Scientist: The site is a helix rich in leucine and methionine, dotted with charges, beside a smaller polar patch. How does a binder cover the greasy surface while accommodating those charges? The target is an excisionase-family DNA binding domain protein from Promicromonosporaceae.

Target: MSDVLERDAATLHRAIRHGNPLENVQLHQSTIQYLAGVLDARLLGGVAQHDEHAEEVAPTKAAELLGVSRPHVRRLMDEGTLPFRMVGTHHRIPLEAVTALREAERASMADGMAALSRLQDELGLSE

Starting minibinder: SPPMTEREKGLRAELLGLIEQFERKEAFLIAQGLRTPIGREAPEAVVDFLGRARRMDAQLLARHA

Colleague: It lays two helices against the site. All the structures and outcomes here are model predictions, untested by experiment. The binder residues we discuss end at Arg63, and higher numbers belong to the target. The best design so far is our baseline.

Scientist: First, a claim: glutamate 8 to lysine with leucine 18 to histidine improves on the baseline. Do you agree?

Colleague: No, predicted binding is worse. Both sit in the first helix. Lys8 adds the target's Glu122 to its Leu123 contact, while His18 leaves Ala115 and Leu116 for Asp111 and Gly112, and the pose shifts. Losing a hydrophobic contact may be the cost, but neither substitution is isolated.

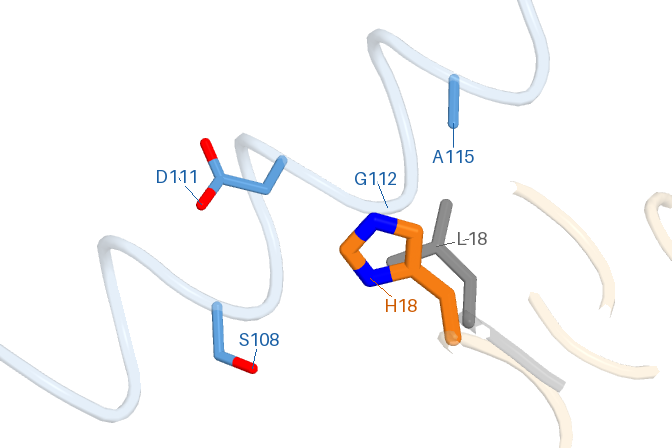
Leucine 18 to histidine near the target's Asp111, Gly112 and Ala115, with the old binder overlaid on the new pose, the old side chain gray, the new orange and the target blue. Only one of the repeated predictions is pictured each time, with dashes for its possible hydrogen bonds; the discussion ignores those that don't recur across predictions.

Scientist: Imagine leucine 15 to tyrosine with phenylalanine 49 to methionine. How would affinity compare?

Colleague: It is predicted to be lower. In the first helix, Tyr15 trades the target's Leu119 for Leu123. In the second, Met49 keeps Met113 and Leu116 but loses Gly112. Either could disturb the hydrophobic fit.

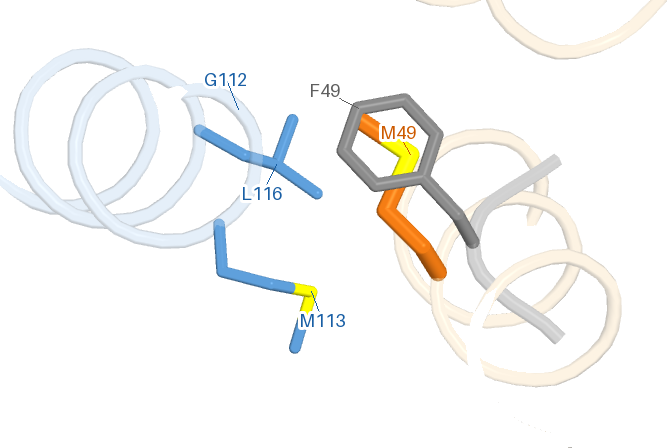
Phenylalanine 49 to methionine, with the target's Gly112, Met113 and Leu116.

Scientist: Give me a call on alanine 45 to glutamate: keep, cut or indifferent?

Colleague: Indifferent, as predicted binding is flat. Ala45, in the second helix, only grazes the target's Met109. The longer glutamate rests against it, without evident benefit.

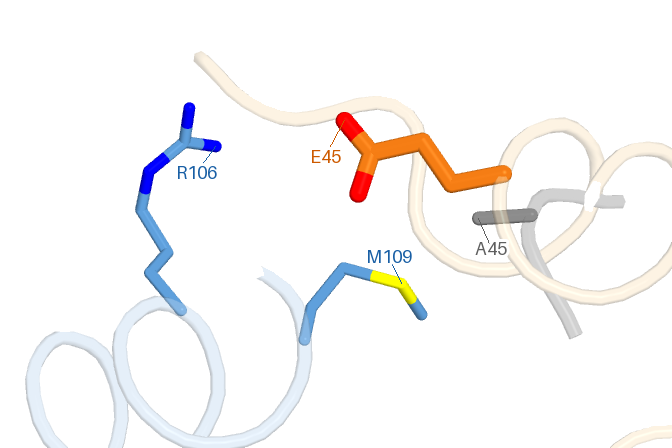
Alanine 45 to glutamate, with the target's Arg106 and Met109.

Scientist: Does phenylalanine 49 to tryptophan bind more tightly or more loosely than the baseline?

Colleague: More loosely, by prediction. Like methionine, tryptophan keeps the target's Met113 and Leu116 but loses Gly112, and again the binder's Lys25 loses its hydrogen bond to Ser108. Glycine leaves a shallow hollow on a helix, which I suspect phenylalanine's ring fits better than the bulkier indole.

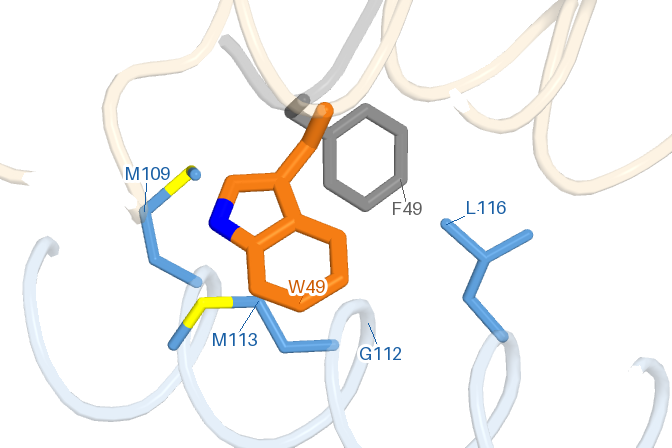
Phenylalanine 49 to tryptophan, with the target's Met109, Gly112, Met113 and Leu116.

Scientist: Would leucine 11 to methionine bind better or worse?

Colleague: Neither; the prediction is about the same. This first-helix position still lies against the target's Leu119, Glu122 and Leu123, so a similarly sized hydrophobic chain seems to serve.

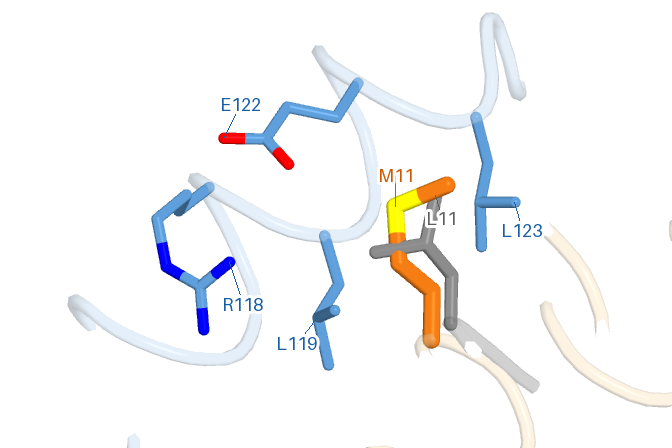
Leucine 11 to methionine, with the target's Arg118, Leu119, Glu122 and Leu123.

Scientist: Suppose I claim that glutamate 8 to glutamine makes a better binder.

Colleague: I disagree; modelled binding is about equal. Both side chains touch the target's Leu123, a contact that needs no charge. The binder's Arg7 loses its hydrogen bond to the Glu122 backbone, apparently at little cost.

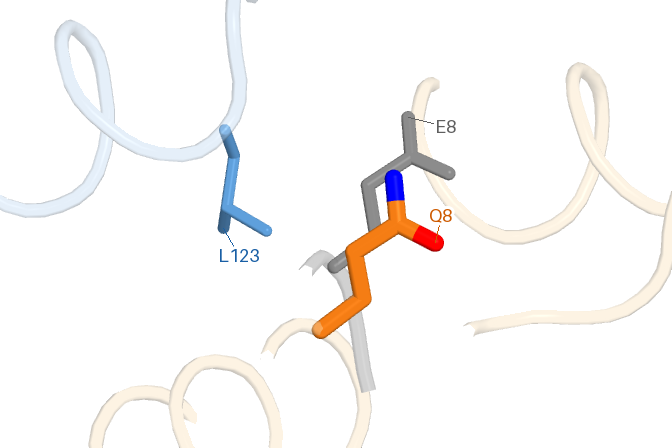
Glutamate 8 to glutamine, with the target's Leu123.

Scientist: Picture a version differing only by glycine 10 to glutamate. What happens to affinity?

Colleague: It is expected to stay roughly unchanged. Glutamate generally suits a helix better than glycine, but neither makes steady target contact from this spot in the first helix.

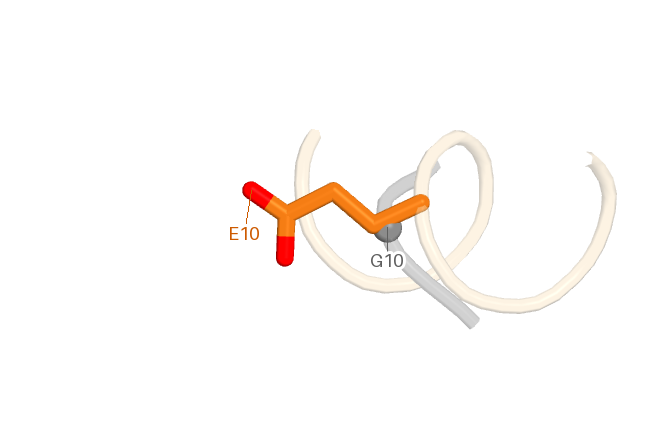
Glycine 10 to glutamate, with no target residue close enough to draw.

Scientist: Keep or cut glycine 17 to alanine with glutamine 32 to asparagine?

Colleague: Indifferent; computed binding is level. Both are in the first helix, where position 17 stays clear of the target. The shorter Asn32 gives up hydrogen bonds to His72 and Arg75 and simply leans on Arg75. Those bonds look dispensable here, unless the alanine compensates.

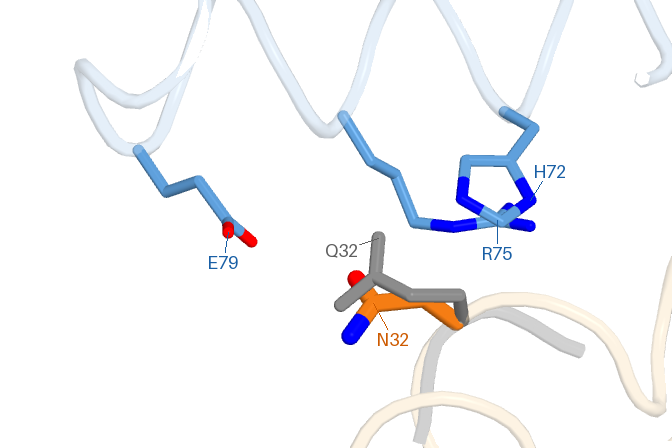
Glutamine 32 to asparagine near the target's His72, Arg75 and Glu79, with the old binder overlaid on the new pose.

Scientist: Is the hold tighter or looser with arginine 55 to asparagine and arginine 63 to glutamine?

Colleague: Neither; it is predicted to bind about as well. The second helix loses a salt bridge from Arg55 to the target's Glu127, and hydrogen bonds from Arg63 to the backbone of Leu123 and Gly124. At the target's tail, water probably competes well for such partners.

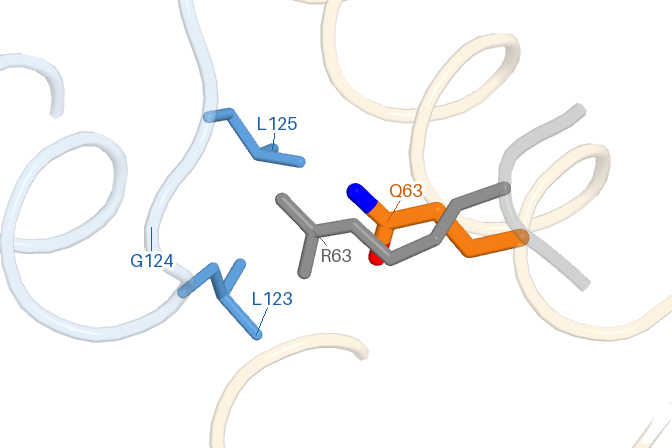
Arginine 63 to glutamine, with the target's Leu123, Gly124 and Leu125.

Scientist: Would glutamate 8 to serine do better or worse?

Colleague: About the same, in the prediction. Little serine scarcely reaches the target's Leu123, which suggests that this contact matters little. The starting design remains the baseline.

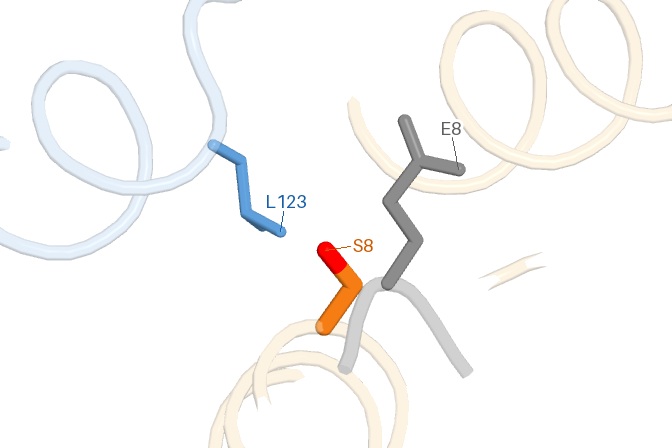
Glutamate 8 to serine, with the target's Leu123.

Scientist: My next claim is that arginine 35 to glutamate with isoleucine 38 to valine beats the baseline. Agreed?

Colleague: Agreed, it is predicted to bind better, and both substitutions carry forward. In the binder's loop, Arg35 has no steady partner, whereas Glu35 hydrogen bonds to the target's Ser69 and forms a salt bridge with Arg75. Position 38, in the second helix, has no steady contact either way. Matching charges is a plausible explanation, though this trial cannot divide the credit.

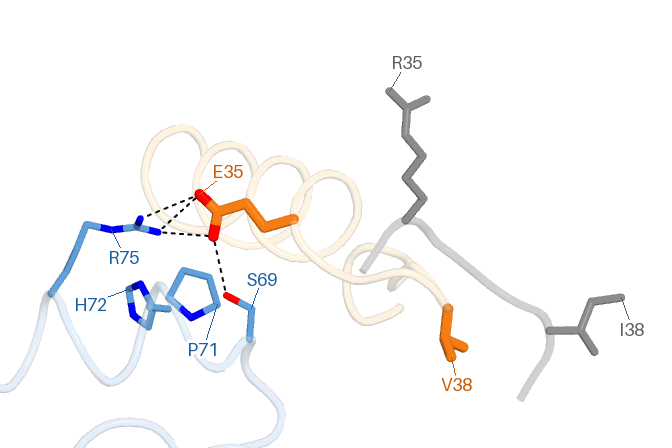
Arginine 35 to glutamate and isoleucine 38 to valine near the target's Ser69, Pro71, His72 and Arg75, with the old binder overlaid on the new pose.

Scientist: Imagine adding only proline 43 to phenylalanine. How does affinity compare?

Colleague: Predicted affinity is far higher, and this becomes the baseline. Neither residue makes steady target contact, so the contacts don't explain it. Proline lacks a backbone amide hydrogen, and replacing it might settle the second helix, but that is conjecture.

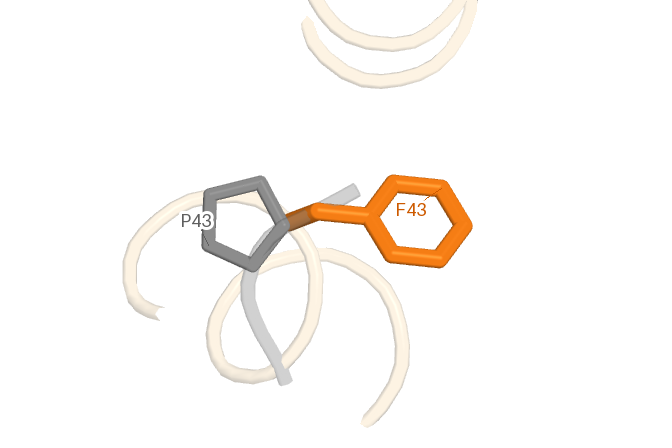
Proline 43 to phenylalanine, with no target residue close enough to draw.

Scientist: What is your call on phenylalanine 28 to tyrosine?

Colleague: Cut it; predicted binding worsens. In this baseline, Phe28 in the first helix lies against the target's Val68 and His72. Tyrosine keeps both contacts and adds a hydrogen bond to His72. Perhaps that bond fails to repay the cost of stripping water from the hydroxyl.

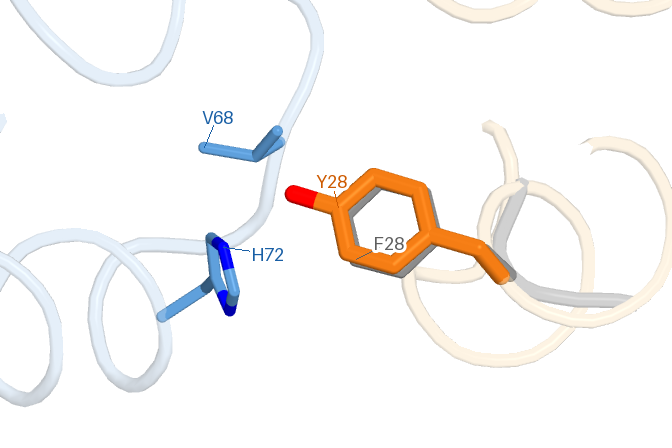
Phenylalanine 28 to tyrosine, with the target's Val68 and His72.

Scientist: Does valine 38 to leucine tighten or loosen binding?

Colleague: The prediction is that it loosens. By now Val38 touches the target's Gly67, and leucine reaches Leu66 as well. The extra contact doesn't explain a loss, although a longer side chain may crowd this corner.

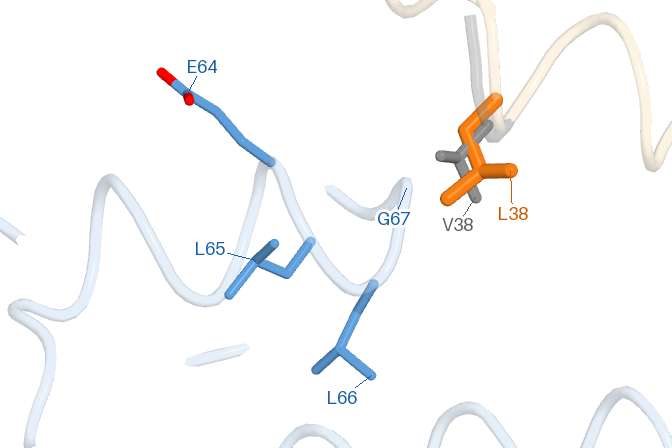
Valine 38 to leucine, with the target's Glu64, Leu65, Leu66 and Gly67.

Scientist: Would leucine 15 to isoleucine with phenylalanine 49 to lysine be better or worse?

Colleague: Worse than the baseline, as modelled. Ile15 keeps the target's Leu119. Lys49 touches Met109 and Met113 but loses Gly112 and Leu116. I suspect the charge in a hydrophobic patch, though the substitutions come together. Every replacement tried for Phe49 gives up Gly112.

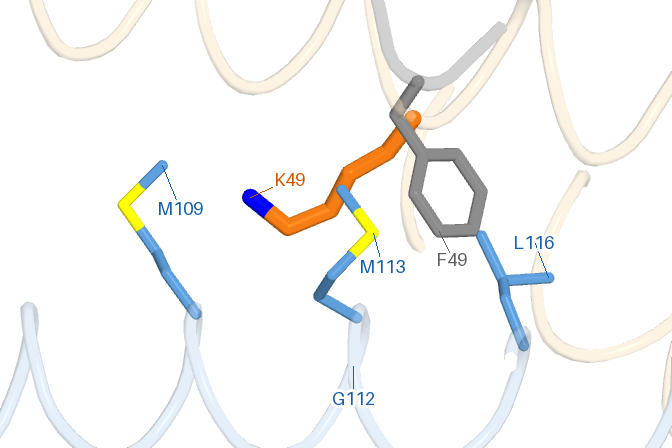
Phenylalanine 49 to lysine, with the target's Met109, Gly112, Met113 and Leu116.

Scientist: I claim phenylalanine 28 to asparagine makes a better binder. Agree or disagree?

Colleague: Disagree; it is predicted to bind far worse. Asn28 loses the target's Val68 and His72, and the binder's Gln32 loses its hydrogen bonds to Ser69. A new bond from the binder's Thr36 to the Gly67 backbone doesn't make up for it. Taken with tyrosine, this suggests the spot prefers a large, nonpolar ring.

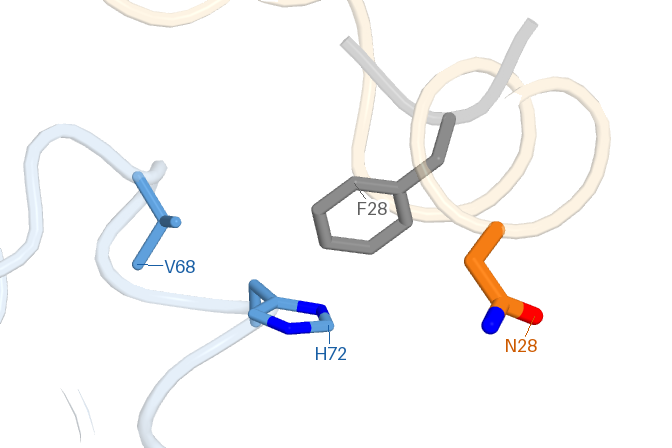
Phenylalanine 28 to asparagine, with the target's Val68 and His72.

Scientist: Imagine glutamate 14 to aspartate with alanine 45 to isoleucine. Where does affinity land?

Colleague: Computed affinity is comparable, so the baseline stands. The shorter Asp14, in the first helix, keeps the target's Leu119 but loses the salt bridge to Arg118. Ile45, like alanine, only brushes Met109 and Met113. That bridge appears to contribute little.

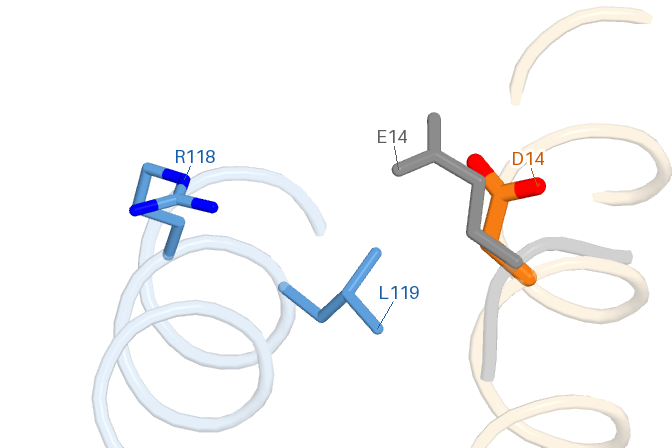
Glutamate 14 to aspartate, with the target's Arg118 and Leu119.

Scientist: Which design comes out best overall?

Colleague: The one carrying arginine 35 to glutamate, isoleucine 38 to valine and proline 43 to phenylalanine. It is predicted to bind far better than the start, with a confidently modelled interface.

Final sequence: SPPMTEREKGLRAELLGLIEQFERKEAFLIAQGLETPVGREAFEAVVDFLGRARRMDAQLLARHA

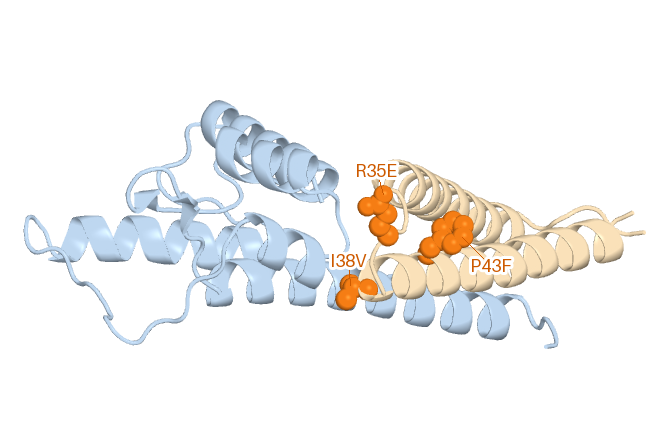
The final complex, with the target pale blue, the binder pale orange and side chains that differ from the start as orange spheres.

Scientist: So what does this target want from a binder?

Colleague: The predictions favor a well-fitted hydrophobic face. The binder's Leu11, Leu15, Leu18, Phe22, Phe49, Met56 and Leu60 cover the target from Met109 to Leu125, though several are never varied alone. The clearest preferences are phenylalanine at 49, over Gly112, and at 28, against Val68 and His72. Position 11 accepts methionine, and 38 prefers valine to leucine.

They also favor phenylalanine over proline at 43, and Glu35 paired with Val38, although Glu35's bonds are not among the final model's steady contacts. Positions 8, 10 and 45 look tolerant, and the salt bridges from 14 and 55 seem optional. They argue against polar groups at 28, against extra bulk or charge at 49, and against assuming that an added contact means a better binder.